The target is a bacterial peptidase M15A C-terminal domain-containing protein.

Target sequence: MILKEGVRTLGVSRELIIAFIIVNEVFRYFDYQFVVTSITDSKHSYKSLHYSGNAFDLRTRHIKDSKIIETIVNVIKERLGKDYDVVLEPDHIHIEYQPVF

Starting nanobody, numbered sequentially along the chain: QVQLQESGGGLVQAGGSLRLSCAASGRTLIMLLVGWFRQAPGKEREFVATVKWLGTSTVYADFVKGRFTLSRDNAKNMVYLQMNSLKPEDTAVYYCGASSSLGIVTSPRDYDYWGQGTQVTVSS

Computed backbone of the complex, before any changes:
């Protein structure tokens, strides 16, 4: 797992750490670098893991085959389960902890 | 549990071709390696080729590169080994194996599931 320059990890939730571990295994399996390009973290609180920071973006531009990107998205959805939203965007994948109520 | 069943072995003349099939069944095959190994009488099981079930990474042993092609049909849970330009030294029992390794591995010890094998005999 690589963090893009300028990405802050302050406020990362337990649920995001679980997601990082699972997504890292998926990217290792597909032989692509797992690069976090953005983390939605808590506003201005260095000690607080607040749940507004339960999302991150990961890079897809280094993956040229859109079929592989679709497969990665589907495997991540399967591995993370229903409490996470996994959304494919034009140049990244957005992952958000969003538990079902 | 993953279960594997090989088919497509037989007797062929040198220079000929065979296509081996490996049928997989059981739990979902997400993030597995599926590969082929072979064992001649009195020898250890040796690596032939492996592929990531969902990826594009395929690795061949040096001795078969260019003659054998590994492919898969995920909808049918099948892995195929197309063997061309067969030589008498290719005579062996061919095994399908599966591994839960995240990276490519080529040792039989790193494979957790095995089929029963299919005999390939190449005559002079």
């Amino acid at each position: 797992m690589i963090l893009k320059e300028g990405v802050r990890t302050l406020g990362v939730s337990r649920e995001l750490i679980i997601a990082f571990i699972i997504v890292n295994e998926v990217f290792r399996y597909f032989d692509y670098q797992f690069v976090v390009t953005s983390i939605t973290d808590s506003k201005h609180s260095y000690k607080s893991l607040h749940y507004s920071g339960n999302a991150f973006d990961l890079r897809t531009r280094h993956i040229k085959d859109s079929k592989i990107i679709e497969t990665i998205v589907n495997v991540i959805k399967e591995r993370l389960g229903k409490d996470y939203d996994v959304v494919l965007e034009p140049d990244h994948i957005h992952i958000e902890y969003q538990p079902v109520f | 549990q993953v279960q594997l069943q090989e088919s497509g072995g037989g007797l062929v003349q040198a220079g000929g071709s065979l296509r081996l099939s490996c049928a997989a069944s059981g739990r979902t095959l997400i993030m597995l390696l599926v590969g082929w190994f072979r064992q001649a009488p009195g020898k250890e099981r040796e690596f032939v080729a492996t592929v990531k079930w969902l990826g594009t990474s395929t690795v061949y042993a040096d001795f078969v590169k260019g003659r054998f092609t590994l492919s898969r049909d995920n909808a049918k849970n099948m892995v195929y080994l197309q063997m061309n330009s067969l030589k008498p030294e290719d005579t062996a029992v061919y095994y399908c194996g599966a591994s839960s390794s995240l990276g490519i591995v080529t040792s039989p010890r790193d494979y957790d599931y095995w089929g029963q094998g299919t005999q390939v005999t190449v005559s002079s």

Nothing here was measured in a lab, and every structure and outcome comes from a computational prediction.

The first design changes L to E at position 102, in the nanobody's CDR3 loop, and computed binding goes down sharply. In the starting design, L102 rests against the target's helix residues E25 and R28. With glutamate there, the prediction finds no reliable pose. Although both target residues are charged, their side chains have hydrocarbon stems that a leucine can lie along. Glutamate probably makes a poor substitute for that greasy surface, and it would bring a negative charge close to E25.

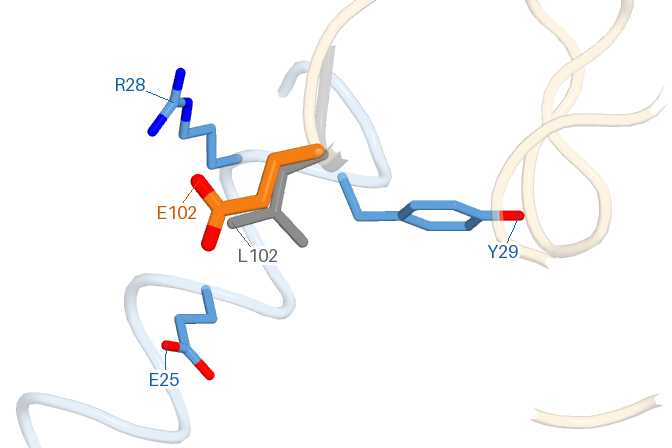
L to E at position 102, laid onto the earlier pose, with the old side chain in gray, the new one in orange and the target's E25, R28 and Y29 in blue. The close-ups each come from a single predicted structure, whose polar contacts are dashed; some don't hold up in repeat predictions, and the text doesn't count them.

Changing S to T at position 100, also in CDR3, is computed to be favorable. The serine had no consistent contact with the target, whereas T100 forms a backbone hydrogen bond to the target's R79. The whole pose shifts as well. The nanobody's L29, L32 and L54 gain packing against the target's N74, Y29 and T71, respectively, while its I30 leaves V75 and its M31 leaves V26 and Y29.

Since the new hydrogen bond involves the backbone, threonine's extra methyl group may act indirectly, with the branched side chain steadying the loop in a useful shape. This becomes the best design so far.

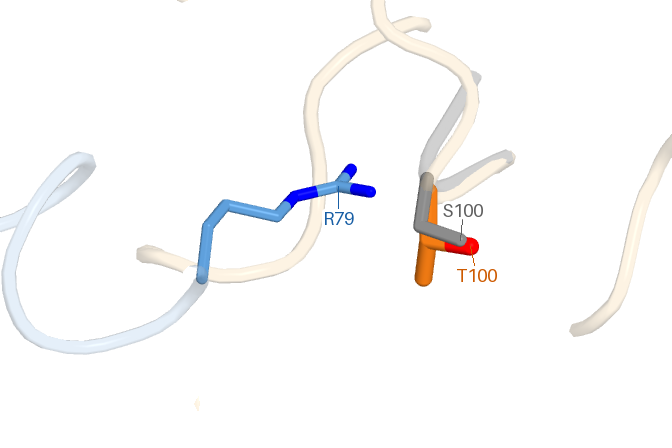
S to T at position 100 beside the target's R79, with the old binder laid onto the new pose.

Next come two mutations in CDR2, L to Y at position 54 and G to I at position 55. Computed binding goes up. Y54 keeps the contacts the leucine had: a backbone hydrogen bond to the target's Y29 and packing against Y29, F30 and T71. At position 55, a glycine that only grazed Y29 gives way to an isoleucine that sits against the target's F30.

Both mutations put more side chain next to a pair of aromatic rings, which plausibly buries more nonpolar surface, though this design cannot say how much each contributes. Both are carried forward with T100 in the best design so far.

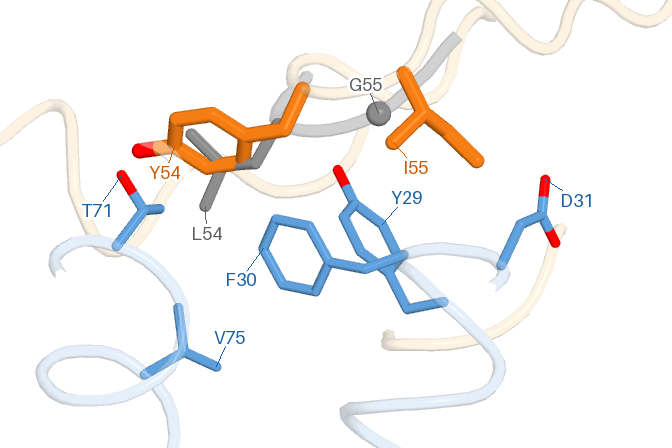
L to Y at position 54 and G to I at position 55, with the target's Y29, F30, D31, T71 and V75.

Pairing K to T at position 52 in CDR2 with L to F at position 102 is computed to be strongly unfavorable. T52 still touches the target's Y29, as the lysine did. In the best design so far, L102 fits against the target's E25, V26, Y29 and R79, and F102 keeps three of these but loses Y29. That is a modest change for so large a drop. A rigid ring may fit this spot poorly, or the short threonine may lack something the lysine supplies, and the pair does not separate the two.

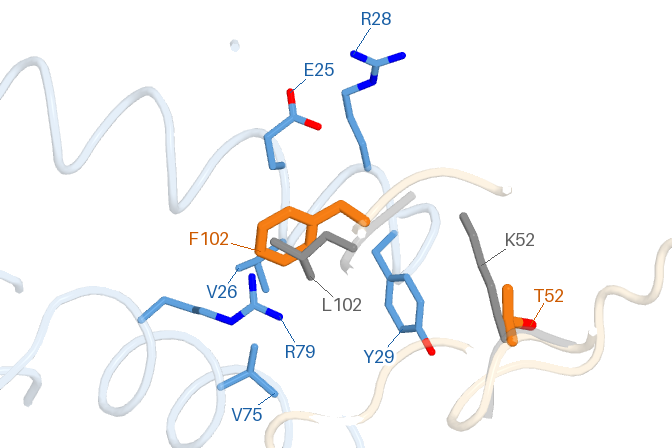
K to T at position 52 and L to F at position 102, with the target's E25, V26, R28, Y29, V75 and R79.

With K to I at position 52 as the only mutation, computed binding falls steeply. The lysine lay against the target's Y29, and the isoleucine variant has no pose that can be trusted. A hydrophobic side chain alone is evidently not enough here. Lysine offers a long, flexible stem with a charged tip, and in the starting design it also reached the backbone of Y29 and formed a salt bridge with the target's D31. Isoleucine and threonine are both shorter, branched and uncharged, so reach or charge may be what matters.

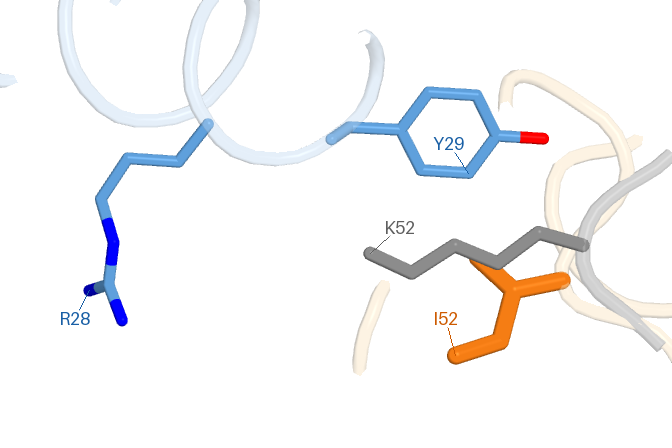
K to I at position 52, laid onto the earlier pose, near the target's R28 and Y29.

Back in CDR3, T to L at position 100 together with S to G at position 101 is computed to be unfavorable. L100 retains the backbone hydrogen bond to the target's R79. S101 only brushed the target's Y29 and R79, and G101 only brushes R79. These contacts do little to explain the loss. Losing threonine's branch near the backbone and adding a flexible glycine could each loosen the loop.

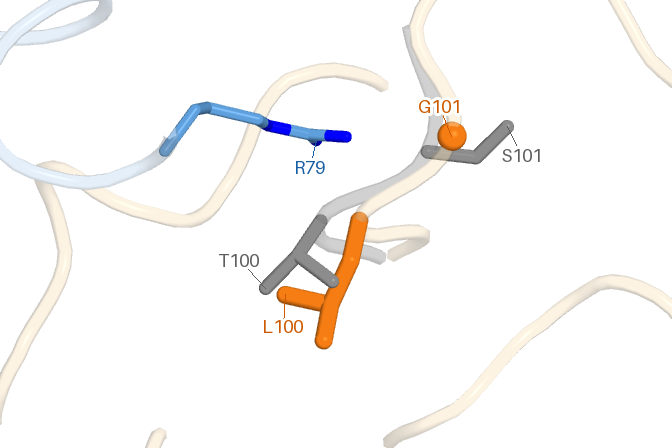
T to L at position 100 and S to G at position 101, next to the target's R79.

In CDR1, changing L to N at position 32 sends computed binding down. Both residues make a backbone hydrogen bond to the target's Y29 and pack against it, so the difference probably lies in the chemistry of the contact. Asparagine is close to leucine in size, but pressing its polar amide against an aromatic ring may cost hydrogen bonds to water without replacing them.

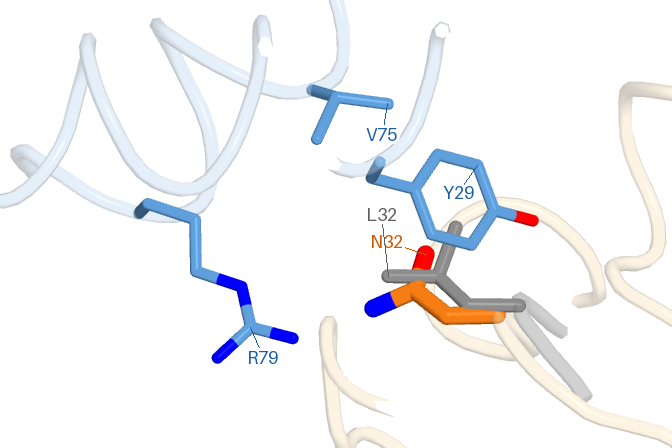
L to N at position 32, with the target's Y29, V75 and R79.

The mutation I to Y at position 55 is computed to be unfavorable. The isoleucine lay against the target's F30, while the tyrosine instead contacts the target's loop residue D31 and forms a hydrogen bond with it. A new hydrogen bond can look like progress, but an aspartate at a protein surface is usually well served by water already. Here the bond seems not to repay the loss of nonpolar packing.

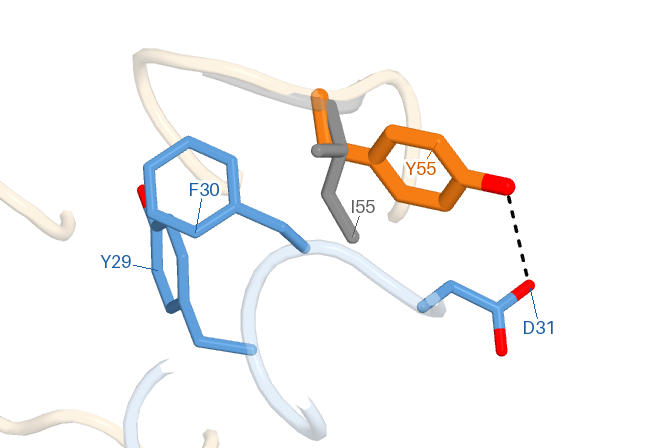
I to Y at position 55, with the target's Y29, F30 and D31.

One residue earlier, Y to M at position 54 lowers computed binding by a wide margin. Methionine keeps the backbone hydrogen bond to the target's Y29 and the packing on Y29 and F30, but it no longer reaches T71. The pose also moves. The salt bridge between the nanobody's R27 and the target's E78 breaks, and the nanobody's L29 and L32 lose their packing on the target's N74 and Y29.

Meanwhile, the nanobody's M31 settles onto the target's V26, Y29 and V75, as it did in the starting design. This suggests that a side chain spanning the gap from F30 to T71, as both leucine and tyrosine did, helps hold the newer pose.

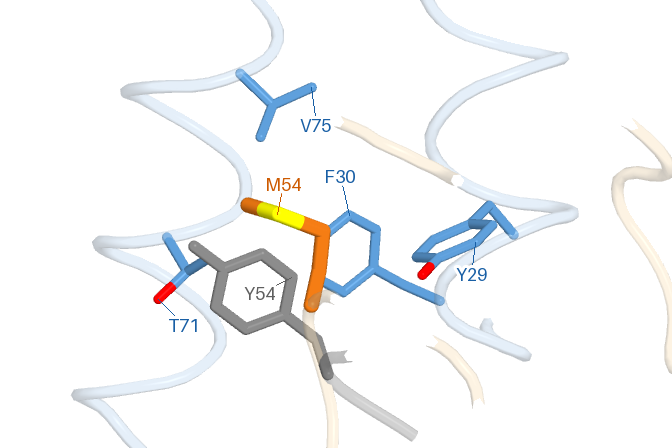
Y to M at position 54, with the target's Y29, F30, T71 and V75.

When I is changed to S at position 30 in CDR1, computed binding goes up. The isoleucine made only glancing contact with the target's E78, and the serine has no lasting contact at all. Elsewhere, the nanobody's I55 adds packing against the target's D31. The contacts offer no clear cause, but a hydrophobic side chain with little to bury itself against may be a liability, and a small polar one is more comfortable in water. S30 joins Y54, I55 and T100 in the best design so far.

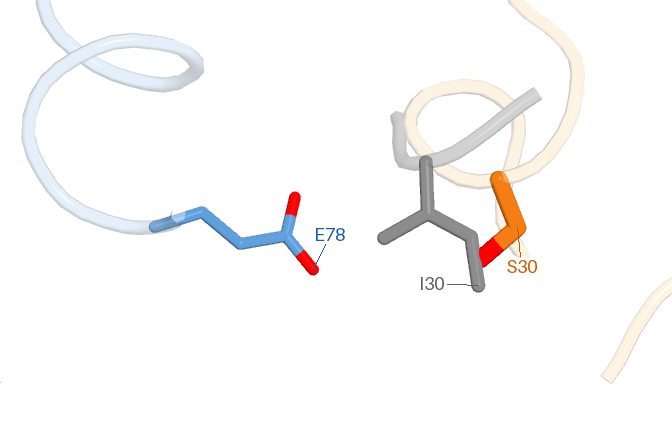
I to S at position 30, near the target's E78.

Replacing L with M at position 32 is computed to be highly unfavorable. M32 keeps the backbone hydrogen bond to the target's Y29 but stops packing against it, and the pose shifts. The R27 salt bridge to the target's E78 is lost, along with the nanobody's L29 contact with N74 and its T100 hydrogen bond to R79. Once again the nanobody's M31 returns to the target's V26, Y29 and V75. Methionine is hydrophobic like leucine, so its longer, unbranched shape is the likelier problem.

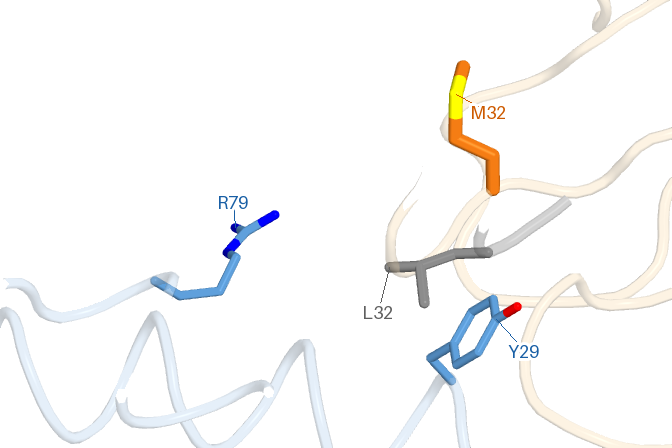
L to M at position 32, with the target's Y29 and R79.

Y to F at position 54 leaves computed binding about the same. Phenylalanine preserves the backbone hydrogen bond to the target's Y29 and the packing on Y29, F30 and T71, although the neighboring I55 loses its contact with the target's D31. The tyrosine's hydroxyl therefore looks dispensable, with the ring doing the useful work. The best design so far keeps Y54.

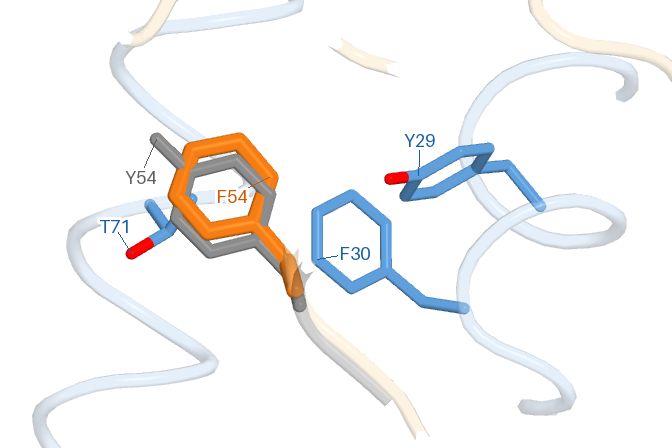
Y to F at position 54, with the target's Y29, F30 and T71.

Two CDR1 mutations, M to I at position 31 and L to G at position 32, are computed to be roughly neutral together. M31 had no stable contact, and I31 only skims the target's Y29 and R79. G32 gives up the packing on Y29 but retains the backbone hydrogen bond, which needs no side chain.

New contacts appear elsewhere: the nanobody's L29 meets the target's E78, S30 makes a backbone hydrogen bond to R79, and Y54 reaches V75. These may offset the missing leucine. With no net gain, neither mutation is kept.

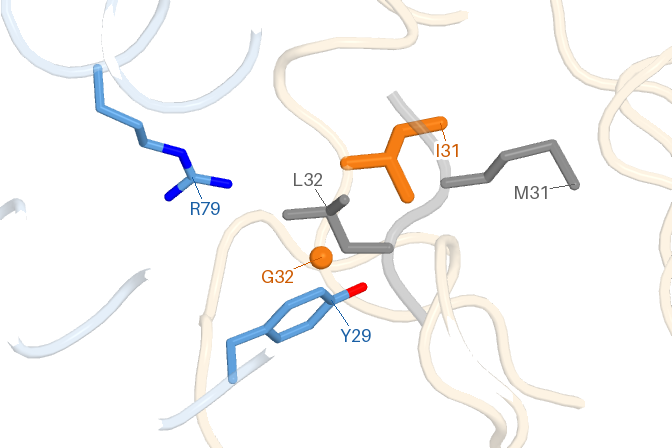
M to I at position 31 and L to G at position 32, with the target's Y29 and R79.

K to I at position 52 is tried again, now with S30 in place, and computed binding drops heavily. In the best design so far, K52 lies along the target's Y29 and makes hydrogen bonds to the backbone of R28 and Y29. With isoleucine, no dependable pose emerges. Those target residues sit near the end of a helix, where exposed carbonyl oxygens tend to welcome a positively charged amine. Isoleucine cannot supply one, which would fit its result in both backgrounds.

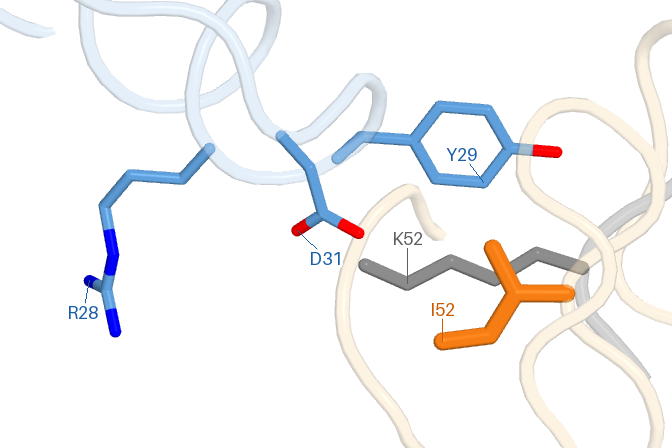
K to I at position 52, laid onto the earlier pose, with the target's R28, Y29 and D31.

Combining L to G at position 32 with I to G at position 55 makes little difference to computed binding. G32 again holds the backbone hydrogen bond to the target's Y29 without packing on it, and G55 loses the isoleucine's contacts with the target's F30 and D31. In exchange, the nanobody's R27 and L29 pack against the target's E78, and S30 gains a backbone hydrogen bond to R79.

Both designs with G32 show similar gains, so removing this side chain may let CDR1 settle closer to the target, whereas asparagine and methionine bring bulk that fits less well than leucine's. The best design so far is unchanged.

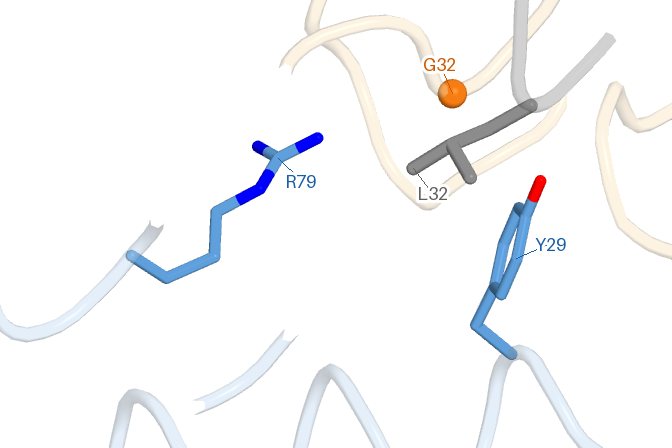
L to G at position 32, with the target's Y29 and R79.

On its own, S to G at position 101 is computed to be unfavorable. The serine lightly touched the target's Y29, and the glycine lightly touches R79. The nanobody's K52 even gains a salt bridge with the target's D31, so the contacts do not account for the decline. Extra flexibility between T100 and L102 is one possible cause. The result also means that G101 could explain the earlier loss when it was paired with L100.

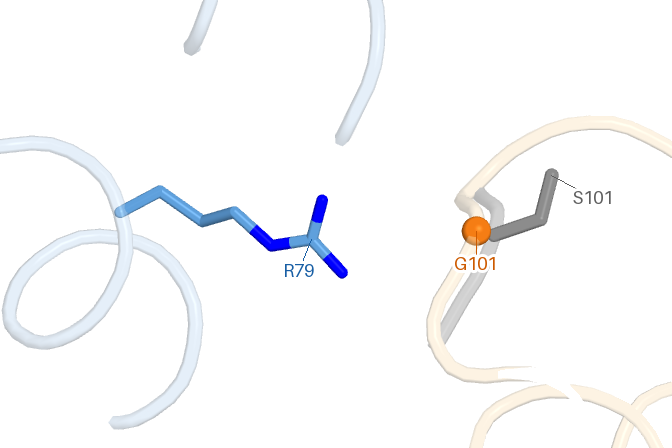
S to G at position 101, near the target's R79.

Changing T to D at position 100 brings a large fall in computed binding. The threonine's backbone hydrogen bond to the target's R79 disappears, and the aspartate makes no steady contact in its place. An acid near an arginine might be expected to form a salt bridge, but none is predicted. The position seems to matter for how it presents the backbone, which a charged side chain may disturb.

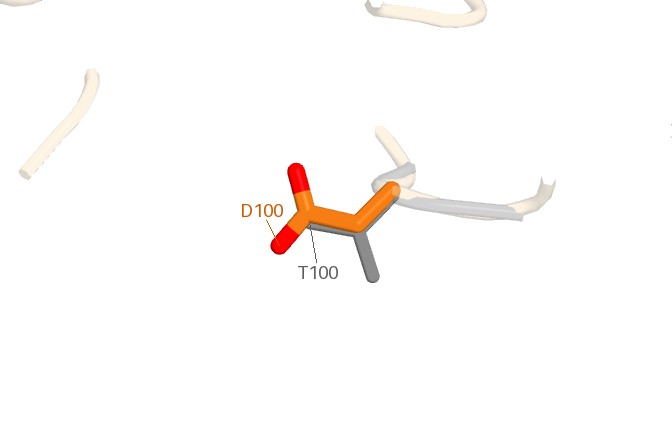
T to D at position 100, with the old binder laid onto the new pose and no target residue close enough to be drawn.

The best design overall carries four mutations: I to S at position 30, L to Y at position 54, G to I at position 55 and S to T at position 100. Its computed binding is far above that of the starting nanobody, though the predicted interface is only moderately confident.

Final sequence: QVQLQESGGGLVQAGGSLRLSCAASGRTLSMLLVGWFRQAPGKEREFVATVKWYITSTVYADFVKGRFTLSRDNAKNMVYLQMNSLKPEDTAVYYCGASTSLGIVTSPRDYDYWGQGTQVTVSS

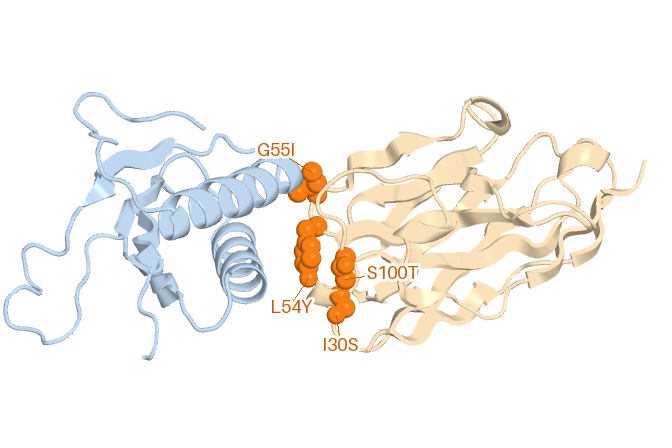
The final complex, with the target in pale blue, the nanobody in pale orange and the side chains that differ from the start as orange spheres.

The predictions favor a binder built around the target's Y29. The nanobody's L32, W53 and Y54 make backbone hydrogen bonds to it, and L32, K52, Y54 and L102 pack against it. Position 52 favors lysine, whose amine reaches the backbone of the target's R28 and Y29. Position 54 favors an aromatic ring, tyrosine or phenylalanine, that covers the target's Y29, F30 and T71. Isoleucine suits position 55 beside the target's F30, and leucine suits position 32, although glycines at 32 and 55 together are tolerated.

On the target's other contacting helix, the predictions favor a pose in which the nanobody's R27 pairs with E78, its L29 rests on N74 and its T100 makes a backbone hydrogen bond to R79. Serine is preferred at positions 30 and 101, and leucine at 102, where it fits among the target's E25, V26, Y29 and R79. The computed results argue against acids at 100 or 102, short branched residues at 52, methionine at 32 or 54, asparagine at 32, tyrosine at 55 and glycine at 101.